Student: How does a binder grip a patch where methionine and proline lie among charged side chains? The target is a thioredoxin from Actinomycetes, and the binder is a 66-residue minibinder.

Target: MIDPTSDKTEAENTMANTINVSDETFERDVLSSRGTVVVAFWAPWCGPCRMFAPILDETAGDYRDQITVARMNIDENPQSMAKYQVMGVPTTIVFRAGEPVHQFVGAMHKRALVNELGPYLPAATS

Starting binder: SMYKPLRILKSDDSDMRVLIEKVEEDGRTYLELSYLDKNGEYQAKEFEFSEEGFEEAVRLGEEIVN

Structure prediction before any mutation:
Amino acid sequence: MIDPTSDKTEAENTMANTINVSDETFERDVLSSRGTVVVAFWAPWCGPCRMFAPILDETAGDYRDQITVARMNIDENPQSMAKYQVMGVPTTIVFRAGEPVHQFVGAMHKRALVNELGPYLPAATS
Amino acid sequence: SMYKPLRILKSDDSDMRVLIEKVEEDGRTYLELSYLDKNGEYQAKEFEFSEEGFEEAVRLGEEIVN
Repeated sequence: MIDPTSDKTEAENTMANTINVSDETFERDVLSSRGTVVVAFWAPWCGPCRMFAPILDETAGDYRDQITVARMNIDENPQSMAKYQVMGVPTTIVFRAGEPVHQFVGAMHKRALVNELGPYLPAATS
Repeated sequence: SMYKPLRILKSDDSDMRVLIEKVEEDGRTYLELSYLDKNGEYQAKEFEFSEEGFEEAVRLGEEIVN
């Protein structure tokens, strides 16, 4: 019996501007960044998180010169979850130049996600 | 990334999309179709992990996005 679909999808391309972060790399990848880092707290058992992941990946691709999406698995990284008082998943925290500037809870459609992020994107330059 | 759905179905006209995933849980394997409805609420339905279950999930997913 073959797998109904290939597990080789275009997901690799849509995740070009998405990184995985951990408690150990959070300082380097999020707090030391001079840009906008959208930190998505998730868990493998969280259905809404898995549904939201491709929406986040697509948005990261659309705004690749303005944001980085950083995915943090709460099962493996309890310190950052506690530090930012993340009470459930999915939870998204927007960091700009190392400072948390916005937080929202729950999965949402791409249009809603873009609306949430818009105020925190840098102004476009040529 | 560690996360790769088996299929993503997307609407041509809206933000609607449907994920179809292989789920392995407590020695059990099944397909899960999931989406955010028009109100942004999470919905999910399980299908048998088989060719027939996948085809059924795709048919429902296509109805949801169209």

Tutor: It must cover nonpolar surface without stranding polar groups. The target's M51, P54 and I55 offer packing, R50 and E58 offer charge, and the loop around H109 offers backbone hydrogen bonds. All structures here are computed, and changes in binding reflect a model's assessment of each interface, not measurements.

Student: What does L19Y+F54L do to the binder?

Tutor: Predicted binding is greatly reduced. Y19 packs against the target's M51 and P54, as leucine does, and adds a hydrogen bond to the M51 backbone. However, the binder shifts and its R17 loses M51. The ring may be too bulky, though F54L, away from the interface, could also contribute.

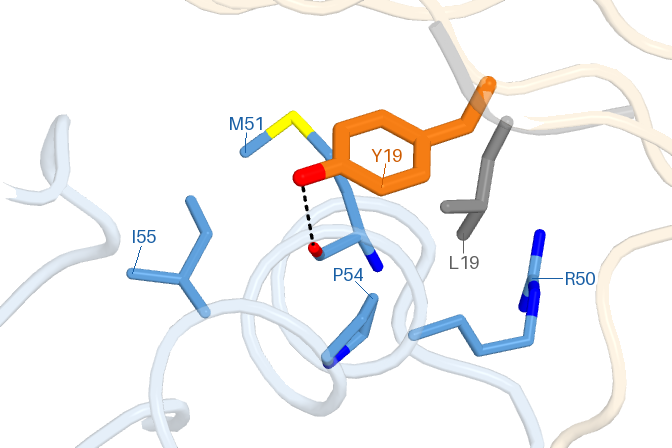
L19Y beside the target's R50, M51, P54 and I55, with the old side chain gray, the new one orange and target residues blue. Here and below, any dashes link polar atoms that lie close in one sampled model; the text goes by what most predictions agree on, which may be fewer bonds.

Student: And S1K+L36Y?

Tutor: It ranks far worse than the starting design, with no reliable binding pose. The binder's S1 has no steady contact, but L36 nestles against the target's M51, A107, M108 and H109, making a backbone hydrogen bond to H109. Tyrosine plausibly overfills that space.

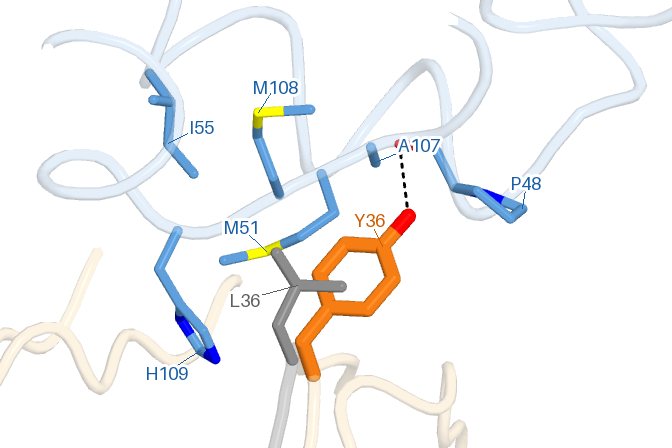
L36Y with the target's P48, M51, I55, A107, M108 and H109.

Student: What about D15I+L19A?

Tutor: The pair is expected to reduce affinity. The binder's D15 lies against the target's H109 and R111 and hydrogen-bonds to the R111 backbone, whereas isoleucine only grazes H109. The smaller A19 keeps the target's M51 but loses P54. The pose shifts, breaking the salt bridge from binder K10 to target E58. Either mutation could be responsible.

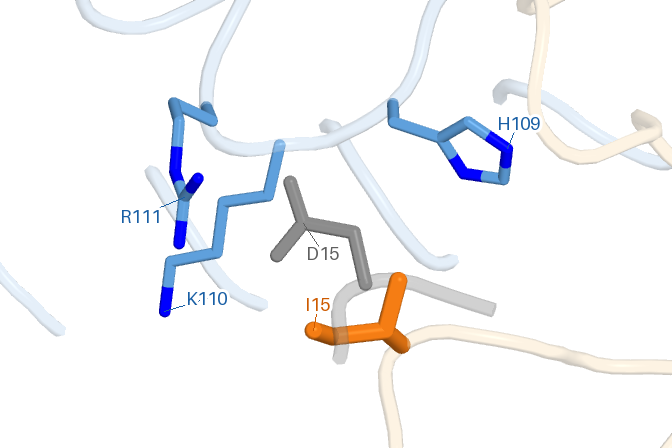
D15I with the target's H109, K110 and R111.

Student: How does L36Q+F54Q fare?

Tutor: It ranks far worse, and the model cannot place the binder confidently. Glutamine puts a polar amide where leucine meets the target's M51 and M108, which is probably costly. F54Q might also unsettle the binder's own helix.

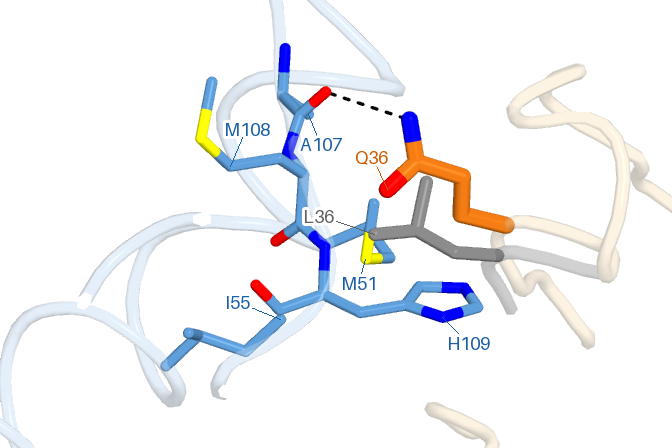
L36Q with the target's M51, I55, A107, M108 and H109.

Student: What happens with K4N+S34L?

Tutor: Predicted binding is improved, making this the best design so far. The binder's S34 only brushes the target's M51, while leucine lightly touches G47 and R50 too, perhaps filling a gap. Position 4 stays out of contact, but nearby the binder's M2 gains target A53, and its Y3 gains P54 and a hydrogen bond to D57. The two mutations' effects cannot be separated.

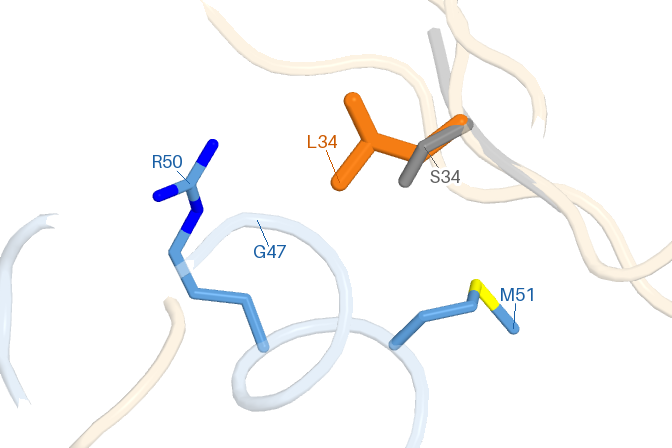
S34L with the target's G47, R50 and M51.

Student: Building on that, what does K10R+L36M do?

Tutor: The modelled interaction gets much weaker. R10 preserves the salt bridge to the target's E58, and M36 keeps leucine's partners, so the contacts don't explain the drop.

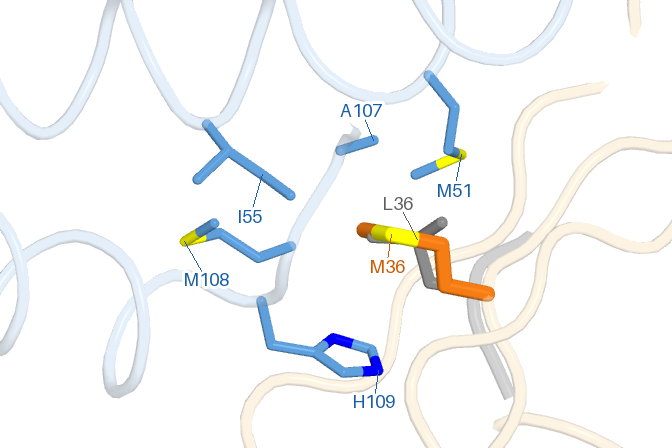
L36M with the target's M51, I55, A107, M108 and H109.

Student: And Y35Q+L36Q?

Tutor: It ranks far below the best design so far, with no dependable pose. The binder's Y35 hardly meets the target's M51, whereas L36 packs against it. Both variants containing L36Q lose their pose, suggesting that this spot disfavors an amide.

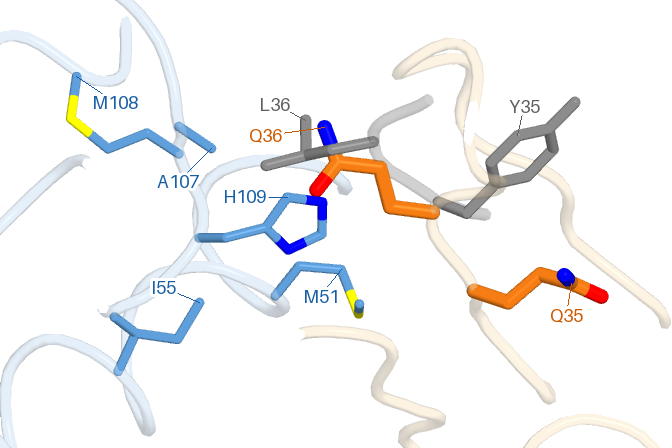
L36Q and Y35Q with the target's M51, I55, A107, M108 and H109.

Student: What comes of Y3I+D15Q?

Tutor: Predicted binding falls sharply. I3 retains the target's A53 and P54 and adds R50, but lacks tyrosine's hydroxyl for bonding to D57. Q15 only skims the target's H109 and R111, without the hydrogen bond to the R111 backbone. Both polar losses may matter.

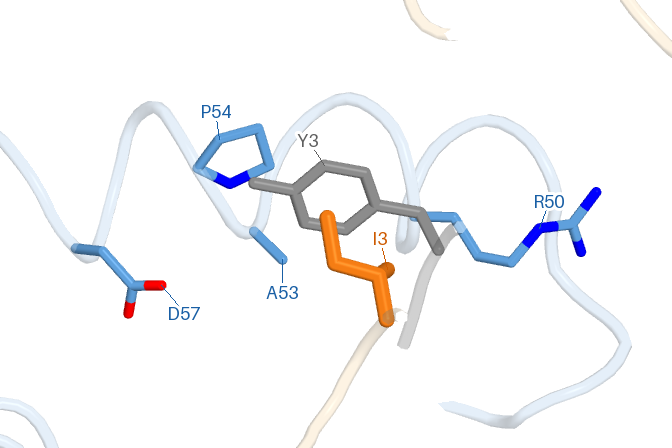
Y3I with the target's R50, A53, P54 and D57.

Student: How about M2L+L36M?

Tutor: This is expected to reduce affinity substantially. L2 keeps methionine's contacts with the target's W42, A53 and R71, but M36 loses M51. The bond from binder Y3 to target D57 also goes, as does packing of binder D15 against target R111. With L36M in two much poorer variants, a flexible, unbranched chain may fit less well than leucine.

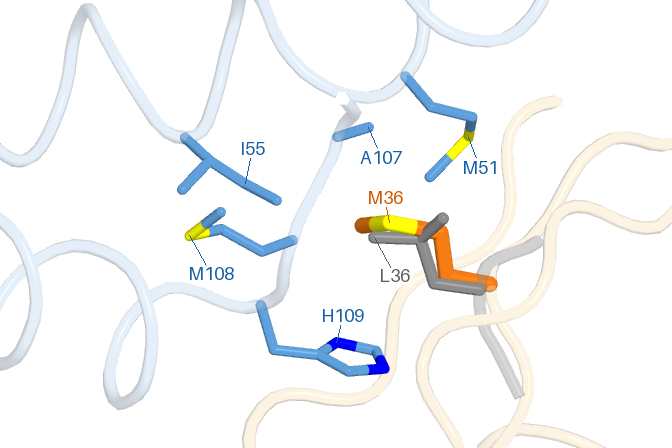
L36M with the target's M51, I55, A107, M108 and H109.

Student: What does Y3L+M16T give?

Tutor: A much weaker modelled interaction. The pose shifts, and L3 packs against the target's R50 and P54, giving up A53 and the D57 hydrogen bond. Position 16 just grazes the target's H109 either way. As with isoleucine, an aliphatic chain seems a poor substitute for the binder's Y3.

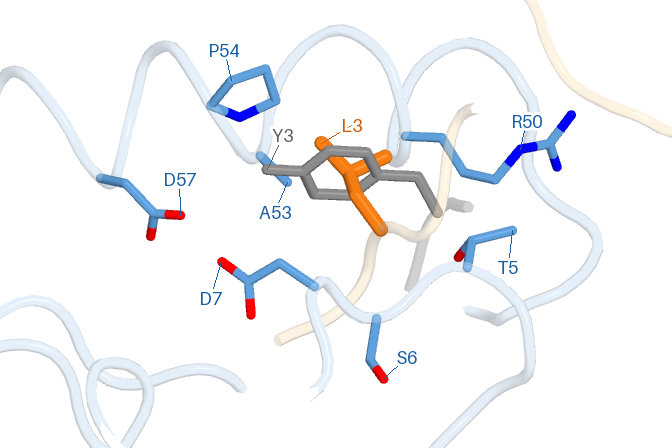
Y3L with the target's T5, S6, D7, R50, A53, P54 and D57.

Student: And E32N+L36I?

Tutor: Predicted binding is essentially unchanged, so neither mutation is kept. I36 reproduces leucine's packing and backbone hydrogen bond, consistent with a preference for branched hydrocarbon. Neutral N32 gives up the salt bridge to the target's R50, which appears dispensable in this combination.

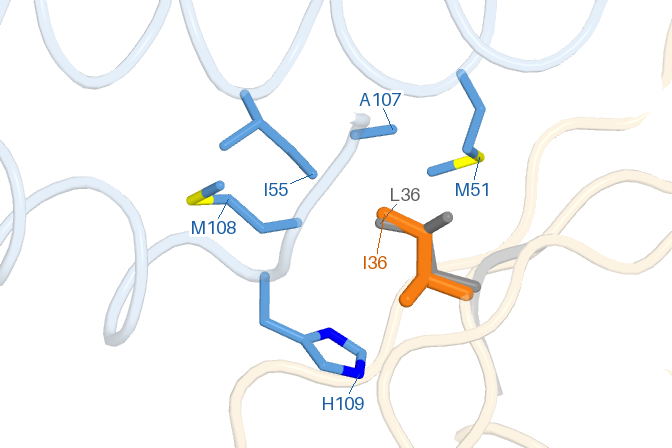
L36I with the target's M51, I55, A107, M108 and H109.

Student: How does D15V+D37E rank?

Tutor: Worse. E37 retains its backbone hydrogen bond to the target's H109. V15 forms one there too, but loses aspartate's packing along the target's H109 to R111 and its bond to the R111 backbone. That loss is the likelier cause.

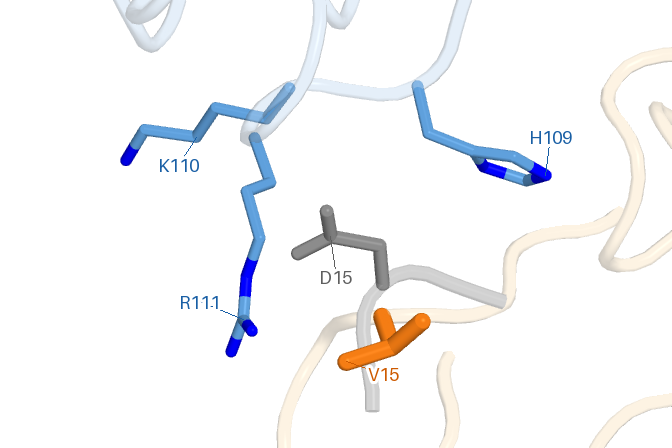
D15V with the target's H109, K110 and R111.

Student: What about R17M+E63R?

Tutor: This is expected to enhance affinity and becomes the best design so far. Arginine at 17 packs against the target's M51 and I55 and pairs with E58. Methionine gives up that salt bridge and lies on M51 and P54, where an uncharged chain may suit better. The binder's L34 also settles against target R50. R63 makes no steady contact, though an indirect contribution remains possible.

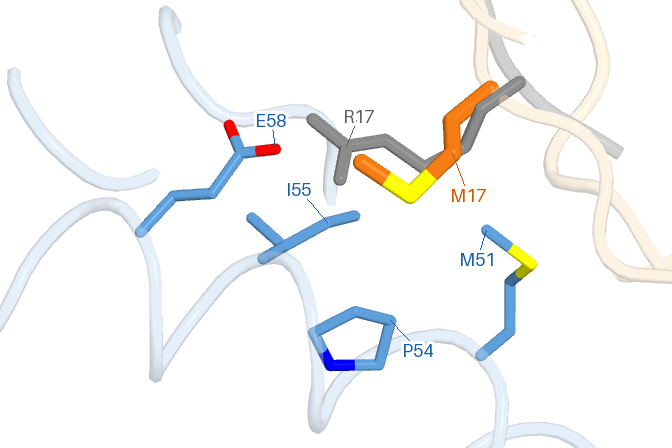
R17M with the target's M51, P54, I55 and E58.

Student: From there, what does D15N+Y35S do?

Tutor: It ranks about the same and is not carried forward. Asparagine, similar to aspartate in size, keeps the hydrogen bond to the target's R111 backbone and adds a backbone bond to H109, suggesting that shape and hydrogen bonding matter more than charge. The binder's D13 gains a salt bridge to R111, which could mask a cost. S35, like tyrosine, scarcely touches the target's M51.

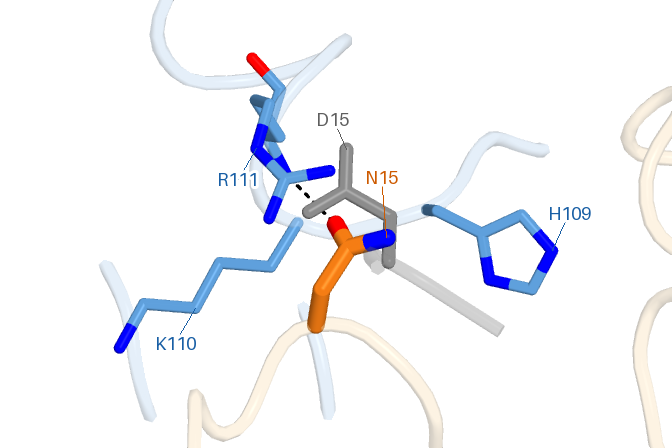
D15N with the target's H109, K110 and R111.

Student: And N4E+I8L?

Tutor: The modelled interaction gets stronger, and both mutations are kept. L8 reaches the target's P54, which isoleucine does not steadily touch, perhaps because it branches closer to the backbone. E4 remains out of contact. The binder's Y3 gains the target's P44, W45 and R50 while its M2 loses contact, so that rearrangement may share the credit.

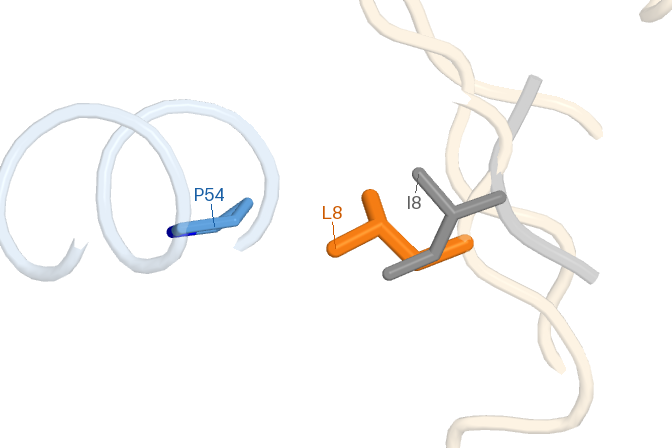
I8L with the target's P54.

Student: What happens with E21Y+L34Q?

Tutor: Predicted binding is greatly reduced. Y21 still rests against the target's R50 but cannot make glutamate's salt bridge. Q34 keeps target M51 and adds a hydrogen bond to R50, yet brings an amide against nonpolar surface. The binder's Y3 loses target P44 and W45, and its L8 loses P54. Either mutation could drive this.

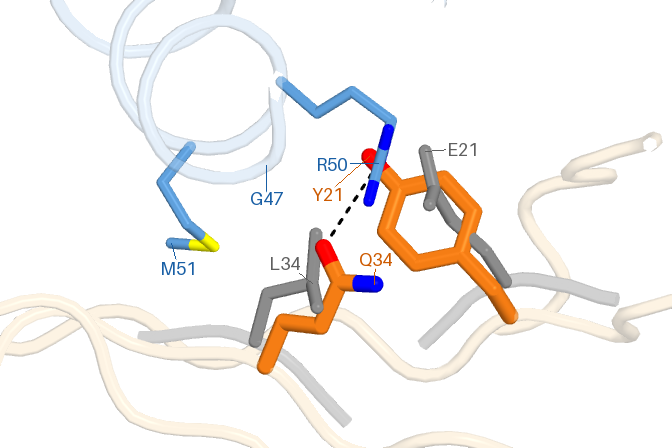
L34Q and E21Y with the target's G47, R50 and M51.

Student: Which design is best overall?

Tutor: The one carrying K4E+I8L+R17M+S34L+E63R. It ranks far better than the start, with a confidently predicted interface.

Final binder: SMYEPLRLLKSDDSDMMVLIEKVEEDGRTYLELLYLDKNGEYQAKEFEFSEEGFEEAVRLGERIVN

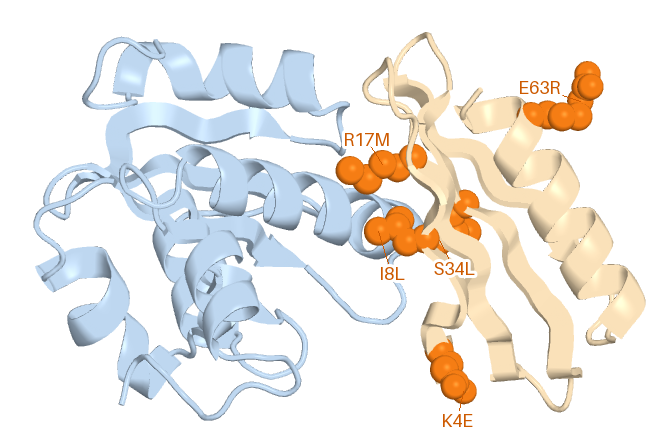
The final complex, with the target pale blue, the binder pale orange and side chains that differ from the start as orange spheres.

Student: So what does this target want from a binder?

Tutor: The predictions favor nonpolar cover for the target's M51, P54 and I55, supplied by the binder's L8, M17, L34 and Y42. At binder position 36 they favor leucine or isoleucine, beside backbone hydrogen bonds from positions 36 and 37 to the target's H109.

Around that core, they favor binder Y3 against the target's P44, W45 and R50, and aspartate or asparagine at 15 to bond with the target's R111 backbone. The binder's E21 and E32 pair with target R50, though E32 looks replaceable.

Since mutations come in pairs, individual preferences remain inferences. The predictions disfavor variants with tyrosine, glutamine or methionine at binder position 36, aliphatic replacements at 3, and isoleucine, valine or glutamine at 15. The same goes for tyrosine or alanine at 19 and for E21Y+L34Q, even where a new hydrogen bond forms.